# Changes to a minibinder against ADP-ribose pyrophosphatase

The surface of ADP-ribose pyrophosphatase covered by this 63-residue minibinder consists of an exposed strand edge, the helix beside it and a few surrounding residues, several of them charged. All the structures and binding effects described here came from prediction, with no laboratory test behind them.

Target sequence: MAHQILSKTTVYNAYAFSVENLHVKLPDDRERDYNLVRHSDSVTIIPLDSDGNIWFVTQFRMGCERILLELPAGTIDDGETPLDCALREVREETGMAAGQMTHLGSIYLAPGYSSELNHIFLATELYPAPLEMDEDEFLNVERYPANEALLLAQQARLQDGKSLAALYLAAGKLSS

Starting binder: DLEFDDEEEYEFFAQSYRYFLRRLKSDEPDRAARRTFTVTYDDDVTFRFFVKDGKVYVEVSRR

Backbone model:
């Protein structure tokens, strides 16, 4: 049983995404239109330092009009692999490079209307490698012991879905 | 010598190897940290890249 895409039309182009109308044949042969946000894939990184702290950032999110506590994350650029992106983003947002990267898996962020797939990494063996123009980026970094980060997630005090999923996937490596 | 379980694992190895080579050429300040790099794919396989006697090596371990 499968949905069959009969045609696609891009109906809106923005800087970070496009909107497509999909004409679809349903499994029962009815035809229906769907709107899809075509979004570049992305990464989320859990930066765990040698003291056992996880490095978070705070970021204003227009979709909820709030500042959220989040793990470092970013959109994969053209020609970039998920691993390249993860290493770049953790460096840009925390000033740290990683001697070890573990790919934990991938999740769809909002598959009901968005194509975006998010690749989740654990970054360890961190060492300073700041970019020349990023001193202000460190002002948004918050560090939490791994056990406190897991507690924040359990208490629903993190409202960012990709951060919650990343912490859940990493939980065995972060200890209880 | 190197065997991969599937194309996704091979692609992950290949991107990791290319990154390591770029890091070796980098003018970043921490030269010691640039001479090793370890990646793990989905808790299944770990590739550890390192330099010995001017040559690049990879150690592979599996769970």
């Amino acid at each position: 049983m499968a949905h069959q895409i009969l045609s696609k039309t891009t109906v809106y182009n923005a800087y970070a995404f496009s909107v497509e109308n999909l004409h679809v044949k349903l499994p029962d042969d009815r035809e229906r239109d769907y709107n899809l946000v075509r979004h570049s894939d992305s990464v989320t990184i859990i930066p765990l330092d040698s003291d056992g702290n996880i490095w978070f950032v705070t970021q204003f999110r227009m979709g909820c009009e709030r500042i959220l506590l989040e793990l470092p994350a970013g959109t994969i650029d053209d020609g970039e692999t998920p691993l390249d992106c993860a290493l770049r983003e953790v460096r840009e947002e925390t000033g740290m490079a990683a001697g070890q990267m573990t790919h934990l898996g991938s999740i769809y962020l909002a598959p009901g209307y968005s194509s975006e797939l998010n690749h989740i990494f654990l970054a360890t063996e961190l060492y300073p490698a700041p970019l020349e123009m990023d001193e202000d980026e460190f002002l948004n970094v918050e560090r939490y012991p791994a056990n406190e980060a897991l507690l924040l997630a359990q208490q629903a005090r993190l409202q960012d879905g990709k951060s919650l999923a990343a912490l859940y996937l990493a939980a065995g490596k972060l200890s209880s | 010598d190197l065997e991969f379980d599937d194309e996704e694992e091979y692609e992950f190895f290949a991107q990791s190897y290319r990154y390591f080579l770029r890091r070796l050429k980098s003018d970043e300040p921490d030269r010691a940290a640039r001479r090793t790099f370890t990646v793990t794919y989905d808790d299944d396989v770990t590739f550890r890249f390192f330099v010995k006697d001017g040559k690049v090596y990879v150690e592979v371990s599996r769970r």

In the starting model, the binder's first strand paired with target Gly99, Met101 and His103 through backbone hydrogen bonds. Its first helix lay against target Thr81, Leu83, Asp84 and Leu87, and its loops reached target Arg91, Tyr127 and Lys173. Each design below was made from, and compared with, the baseline, meaning the best binder up to that point. All changes were in the binder.

## 1. F37G/Y41N/D42H

All three changes fell in the binder's first strand. Phe37 had packed on target Leu87, Gly99 and Met101, Tyr41 had rested on target His103, and Asp42 had hydrogen-bonded to that histidine.

The design came out far behind in the prediction, and no reliable pose emerged. Glycine removes the ring and is a poor strand former, so both packing and pairing may have suffered, though the three changes could not be separated.

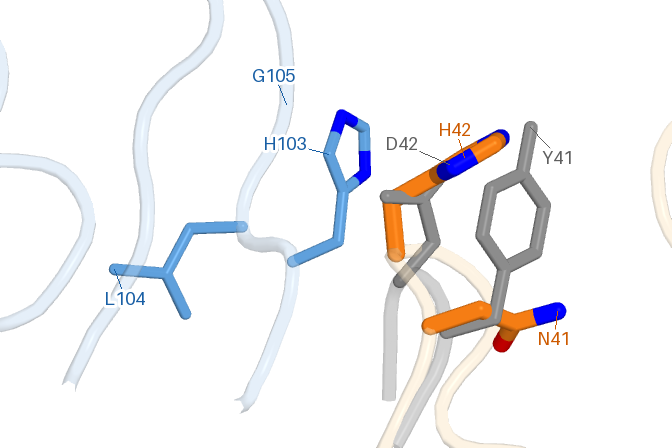
Y41N and D42H laid onto the earlier pose near target His103, Leu104 and Gly105, with old side chains gray, new ones orange and target residues blue. Here and below, any dashes link polar atoms that lie close in one sampled model; the description keeps to bonds found in a majority of the models.

## 2. D42V/S61T

Binder Asp42 had made a backbone hydrogen bond and a second hydrogen bond to target His103. Ser61, in the third strand, had no regular partner on the target.

Predicted affinity was essentially unchanged, and the baseline stayed. Val42 kept only the backbone bond, while Thr61 remained outside the interface. The acidic side chain at 42 therefore seemed dispensable.

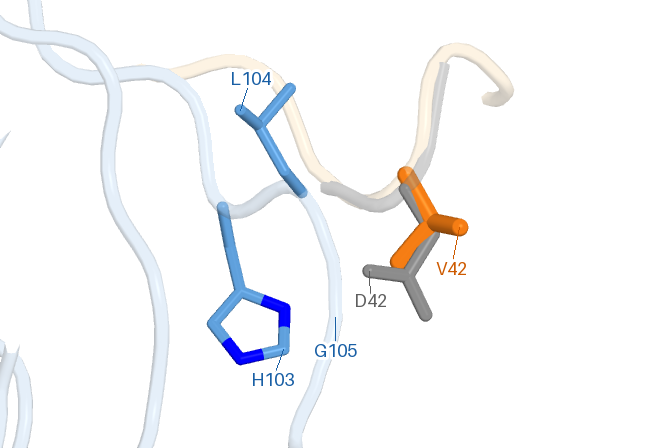
D42V beside target His103, Leu104 and Gly105.

## 3. F37K/Y41F

This design altered two aromatic residues of the binder's first strand: Phe37, which lay on target Leu87, Gly99 and Met101, and Tyr41, which met target His103.

It scored far below the baseline and could not be placed with confidence. Y41F removed only a hydroxyl, whereas F37K brought a charge to a largely nonpolar patch, making the lysine the likelier cause.

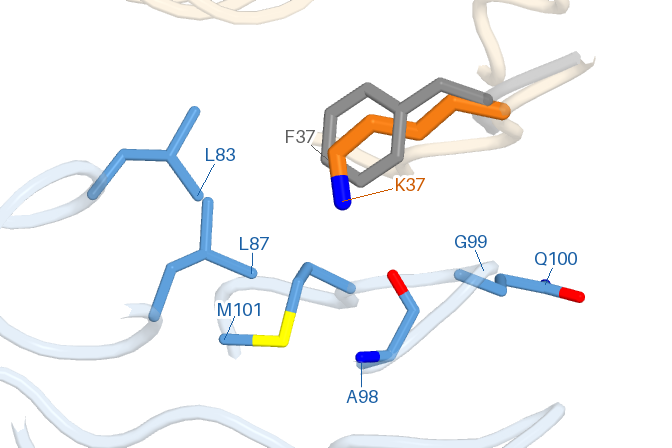
F37K laid onto the earlier pose among target Leu83, Leu87 and Ala98 to Met101.

## 4. Y19F/E28D

Tyr19, on the binder's helix, had packed against target Leu87. Glu28, in the following loop, had formed a salt bridge with target Arg91.

The calculation disfavored the pair, and the pose became uncertain. Although both changes were conservative, one removed a hydrogen-bonding group and the other shortened an acid's reach. Either might have mattered, but no dependable contacts were available to tell.

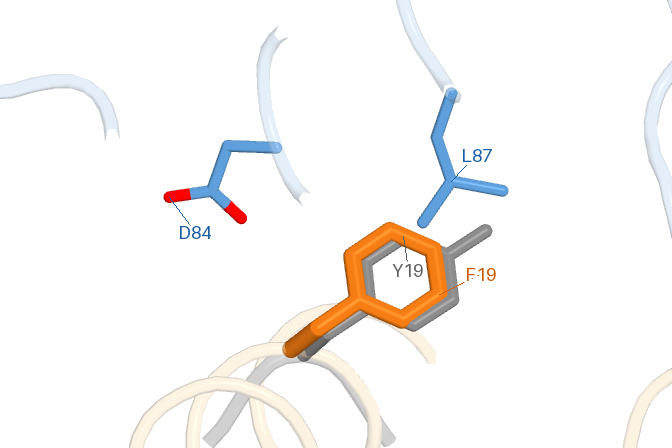
Y19F near target Asp84 and Leu87.

## 5. R22Y/V39H

Arg22 had linked the binder's helix to target Asp84 by a salt bridge. Val39, in the first strand, had only grazed target Leu83 and Met101.

Predicted affinity fell sharply, with no trustworthy pose. Tyrosine cannot replace the charge pairing, and a larger, polar histidine may have fitted poorly beside two hydrophobic side chains.

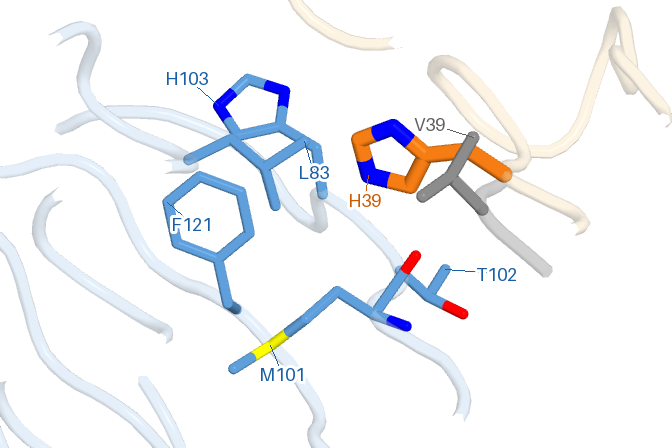
V39H with target Leu83, Met101, Thr102, His103 and Phe121.

## 6. F37L/T38H

Binder Phe37 had covered the patch around target Leu87 and Met101. Its neighbor Thr38 had paired with the backbone of target Gly99 and Met101 and leaned on target Gln100.

The design underperformed badly in silico, and its placement was unresolved. Leucine is hydrophobic but lacks the broad face of a ring, and histidine gives up the beta-branching that suits threonine to strands. Both losses plausibly weakened the same stretch.

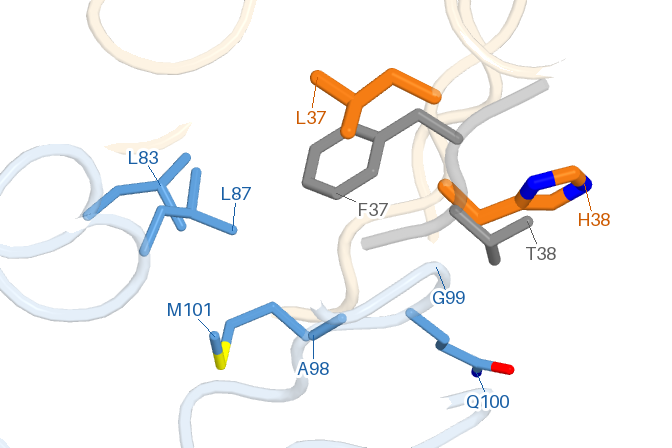
F37L and T38H against target Leu83, Leu87 and Ala98 to Met101.

## 7. Y10R/F37L/D42N

On the binder's helix, Tyr10 had made no lasting target contact. In the strand, Phe37 had packed on target Leu87, Gly99 and Met101, and Asp42 had bonded to target His103.

This combination scored far below the baseline and yielded no credible pose. Since position 42 had already accepted valine, suspicion fell on F37L, shared with design 6, although an effect of Y10R on the binder's fold remained possible.

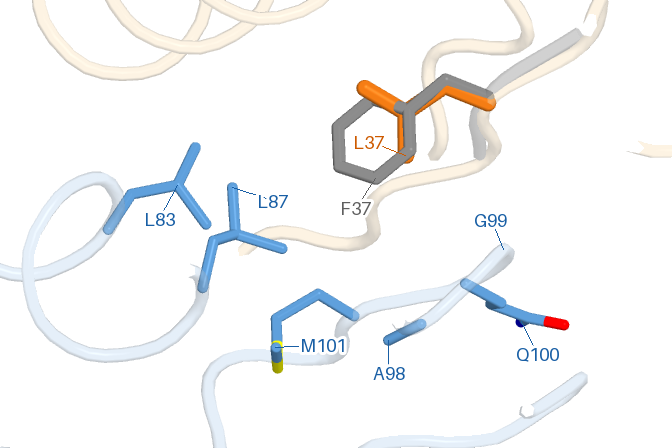
F37L facing target Leu83, Leu87 and Ala98 to Met101.

## 8. E28R/F37V

These changes replaced binder Glu28, the salt-bridge partner of target Arg91, and binder Phe37, which sat over target Leu87 and Met101.

The calculation strongly disfavored them and settled on no clear pose. Valine suits a strand but probably left the patch underfilled, while the new arginine may have repelled target Arg91.

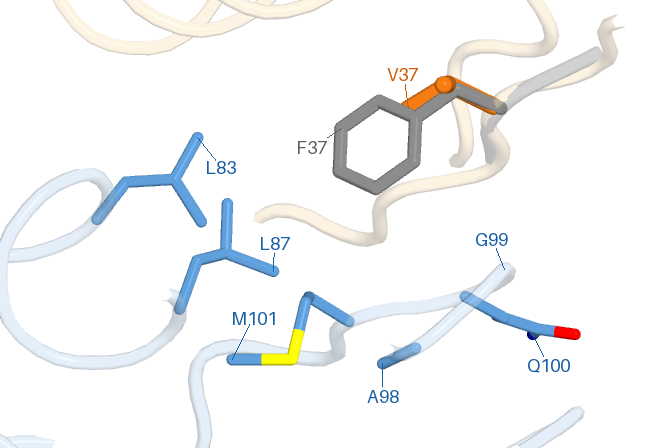
F37V laid onto the earlier pose by target Leu83, Leu87 and Ala98 to Met101.

## 9. R23I/T40V

Arg23, on the binder's helix, had hydrogen-bonded to target Tyr127 and the backbone of target Ala98. Thr40, in the strand, had paired with target Met101 and His103 and packed on target Thr102.

The design came out ahead in the prediction and became the baseline. Val40 preserved all of threonine's contacts, whereas Ile23 had no steady ones. Binder Ala33 left target Tyr127, and binder Arg31 settled against target Ala129 and Arg91, despite the like charge of the latter.

The contacts did not readily explain the gain. Valine may have offered a more hydrophobic surface of the same shape, and Arg23's hydrogen bonds were apparently expendable.

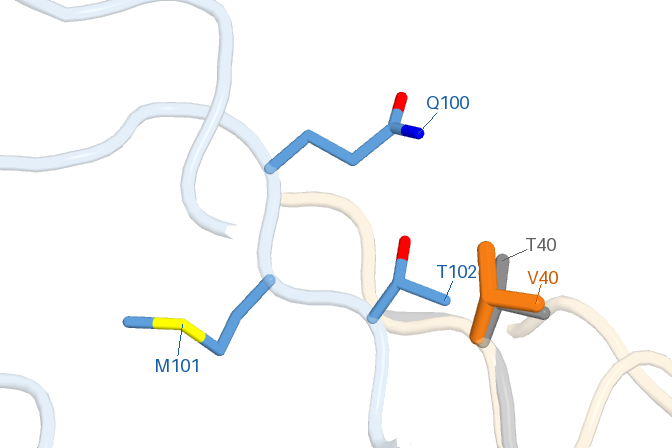
T40V alongside target Gln100, Met101 and Thr102.

## 10. S16Y/D42Y/D43Y

Three binder residues became tyrosine. Ser16 on the helix had brushed target Leu83, Asp42 had bonded to target His103, and Asp43 in the next loop had formed a salt bridge with target Lys173.

Predicted affinity dropped steeply, and the pose was no longer reliable. The rings may have crowded the interface, and D43Y also removed the lysine's charge partner.

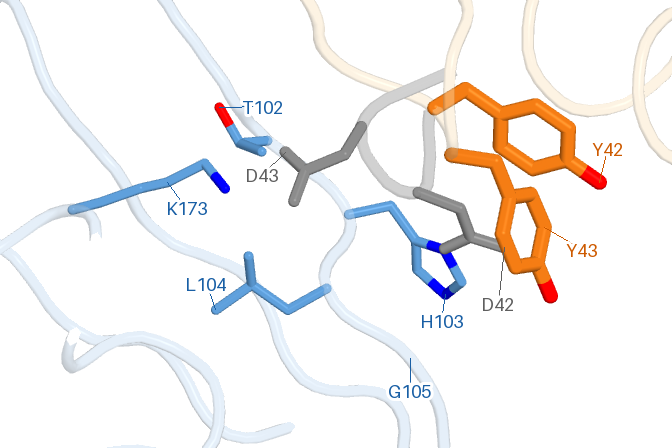
D42Y and D43Y laid onto the earlier pose near target Thr102 to Gly105 and Lys173.

## 11. D6S/Y19S/E28I

Binder Asp6, in the N-terminal loop, had no consistent target contact. Tyr19 had packed on target Leu87, and Glu28 had paired with target Arg91.

This design far outperformed the baseline in silico and replaced it. Ser19 packed on target Leu83 and hydrogen-bonded to target Asp84, against which binder Arg22 now also packed. Ile28 rested on target Ala129, and binder Asp27 took over the salt bridge to target Arg91. Binder Arg31 moved off that arginine, Ala33 returned to target Tyr127, and Gln15 lost its hydrogen bond to target Thr81. Ser6 stayed clear of the target.

A small hydroxyl-bearing residue probably let the helix seat more closely, while the loop exchanged a repulsion for nonpolar packing. That would fit design 4, whose changes offered neither benefit, but no single change could be credited.

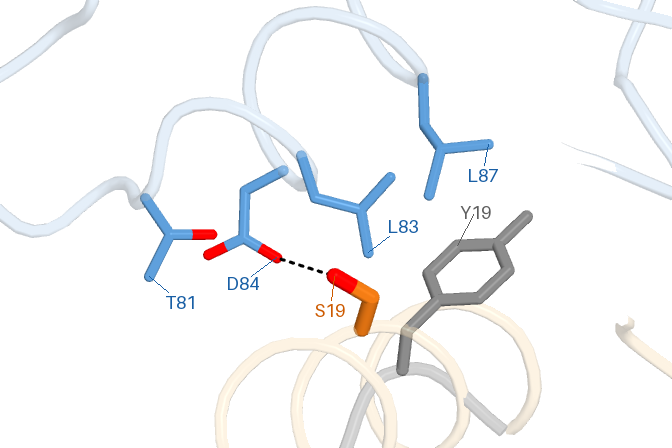
Y19S among target Thr81, Leu83, Asp84 and Leu87.

## 12. D27E/T46S

Asp27 had held the binder loop's salt bridge to target Arg91. Thr46, in the second strand, lay outside the interface.

The pair came out far behind in the prediction. Glu27 lost the bridge and only skimmed target Tyr127, and Ser46 made no steady contact. Binder Ile28 left target Ala129, and binder Arg35 replaced Ala33 on target Tyr127. Charge alone seemed insufficient at 27, as the longer acid came with a rearranged loop, though T46S might also have loosened the sheet.

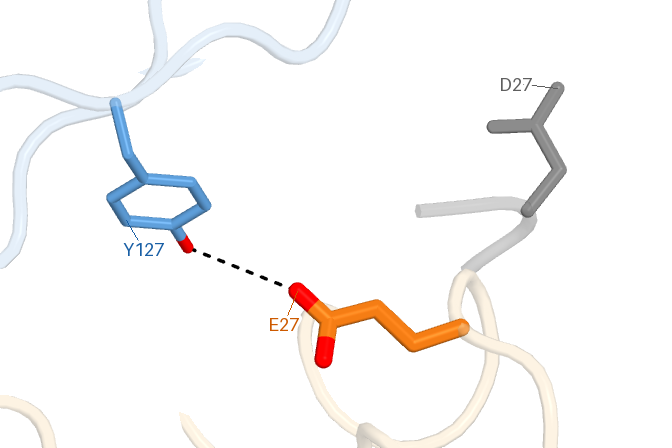
D27E near target Tyr127, with the old binder laid onto the new pose.

## 13. R31N/R34A/T36Q

Of these binder residues, only Arg34 in the loop had touched the target, lightly, at Tyr127. Arg31 in the same loop and Thr36 in the first strand had no stable partners there.

The design scored below the baseline. Asn31 and Ala34 both grazed target Tyr127, and Gln36 made no regular contact. So little changed at the interface that the cause was unclear; it may have lain in the binder's own loop or strand.

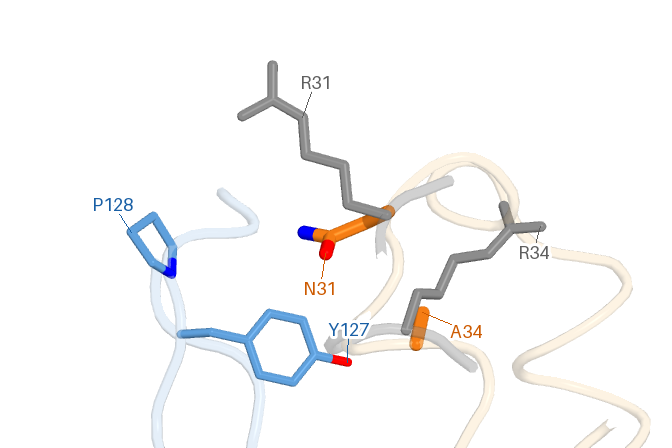
R31N and R34A beside target Tyr127 and Pro128.

## 14. A32P/D42N

Ala32, in the binder's loop, had made no persistent target contact. Asp42 by now had only marginal contact with target His103.

Predicted affinity rose, and both changes passed into the baseline. Neither new residue contacted the target steadily, so the benefit was presumably indirect. Proline may have stiffened the loop carrying Asp27, Ile28 and Ala33, but its effect was not isolated from that of Asn42.

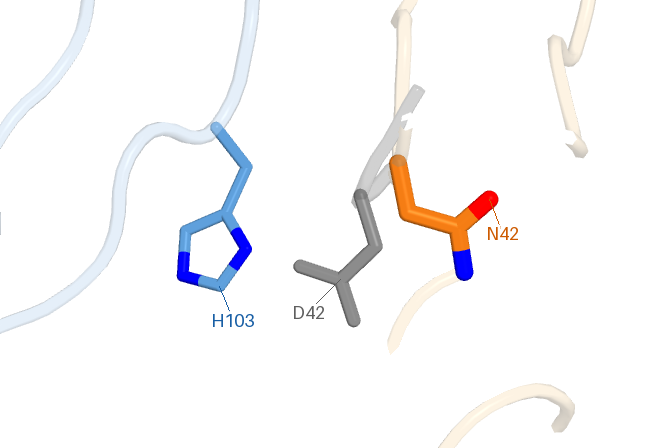
D42N near target His103.

## 15. S16G/D27P

On the binder's helix, Ser16 had just reached target Leu83. In the loop, Asp27 had been salt-bridged to target Arg91.

The calculation disfavored this design. Gly16 still grazed the leucine, but Pro27 had no steady partner, and binder Ile28 and Ala33 came away from target Arg91 and Tyr127, respectively. Binder Phe12 gained contact with target Phe121, and binder Gln15 with target Leu83. Those gains apparently could not offset the released loop, and glycine may also have weakened the helix.

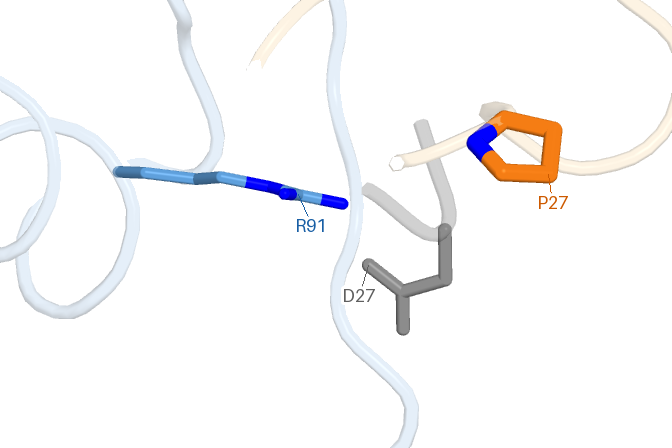
D27P beside target Arg91.

## 16. R18F/R22Q/D27G

In the baseline, binder Arg18 and Arg22 both formed salt bridges from the helix to target Asp84, and Arg18 also hydrogen-bonded to the backbone of target Gly79. Binder Asp27 paired with target Arg91.

Predicted affinity fell a long way. Phe18 merely packed on target Asp84, while Gln22 and Gly27 had no steady contacts, and binder Ile28 and Ala33 lost their packing. New contacts joined binder Phe12, Arg31 and Arg34 to target Phe121, Pro130 and Glu125, respectively. The loss of three salt bridges probably outweighed them.

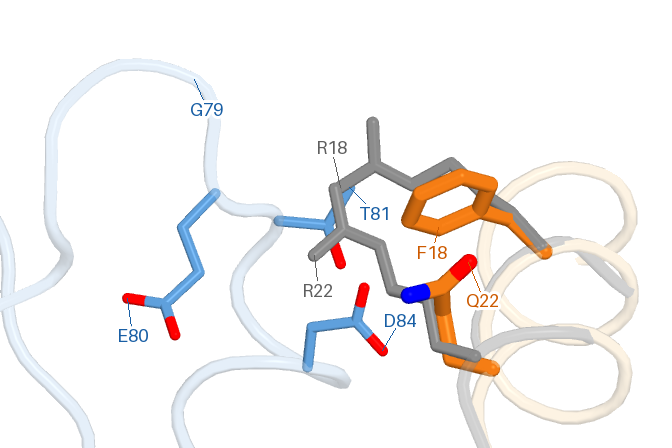
R18F and R22Q with target Gly79, Glu80, Thr81 and Asp84.

## 17. R18P/A33V/D43Q

Binder Arg18 had engaged target Gly79 and Asp84. In the binder's loops, Ala33 had packed on target Tyr127 and Asp43 had paired with target Lys173.

The design underperformed the baseline by a wide margin in silico and had no convincing pose. Proline probably disrupted the helix, two charge pairs were removed, and valine may have been too bulky beside the tyrosine. Their shares could not be distinguished.

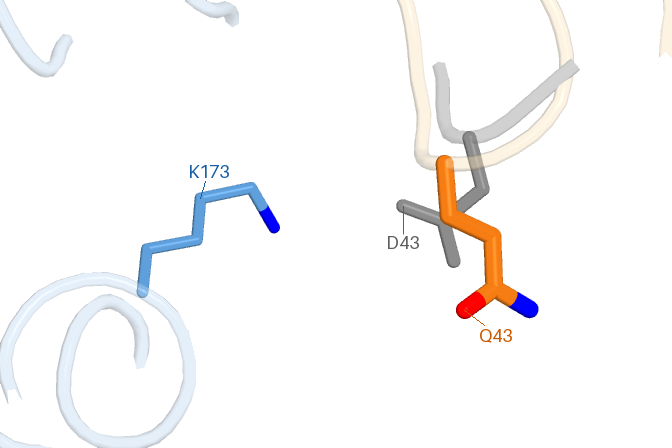
D43Q near target Lys173.

## The best design

Design 14 was best overall, carrying D6S/Y19S/R23I/E28I/A32P/T40V/D42N. It came out far ahead of the starting binder in the prediction, with a confidently modelled interface.

Final binder: DLEFDSEEEYEFFAQSYRSFLRILKSDIPDRPARRTFTVVYNDDVTFRFFVKDGKVYVEVSRR

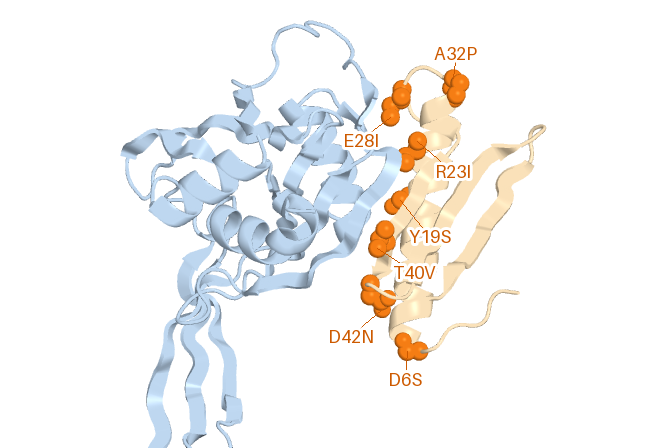
The final complex, with the target pale blue, the binder pale orange and the side chains that differ from the start as orange spheres.

## What the predictions favored on this surface

Along the strand edge, the predictions favored backbone pairing with target Gly99, Met101 and His103, supplied by beta-branched binder residues at 38 and 40. They also favored phenylalanine at binder position 37, over target Leu83, Leu87 and Met101. Every design with a smaller or charged residue there fell far behind, although each carried other changes.

On the binder's helix, the favored arrangement surrounded target Asp84 with arginines at 18 and 22 and a small hydrogen-bonding residue at 19, while Phe12 and Gln15 packed on target His103 and Thr81. In the loops, it placed aspartates at 27 and 43 against target Arg91 and Lys173, a hydrophobic side chain at 28 against target Arg91 and Ala129, and alanine at 33 on target Tyr127. Position 42 accepted valine or asparagine.

The calculations argued against removing these charge pairs, lengthening the acid at 27, adding bulk at binder positions 16 or 39, and putting proline or glycine into the contacting helix or strand. Because changes always came in groups, these preferences remained inferences from computed outcomes.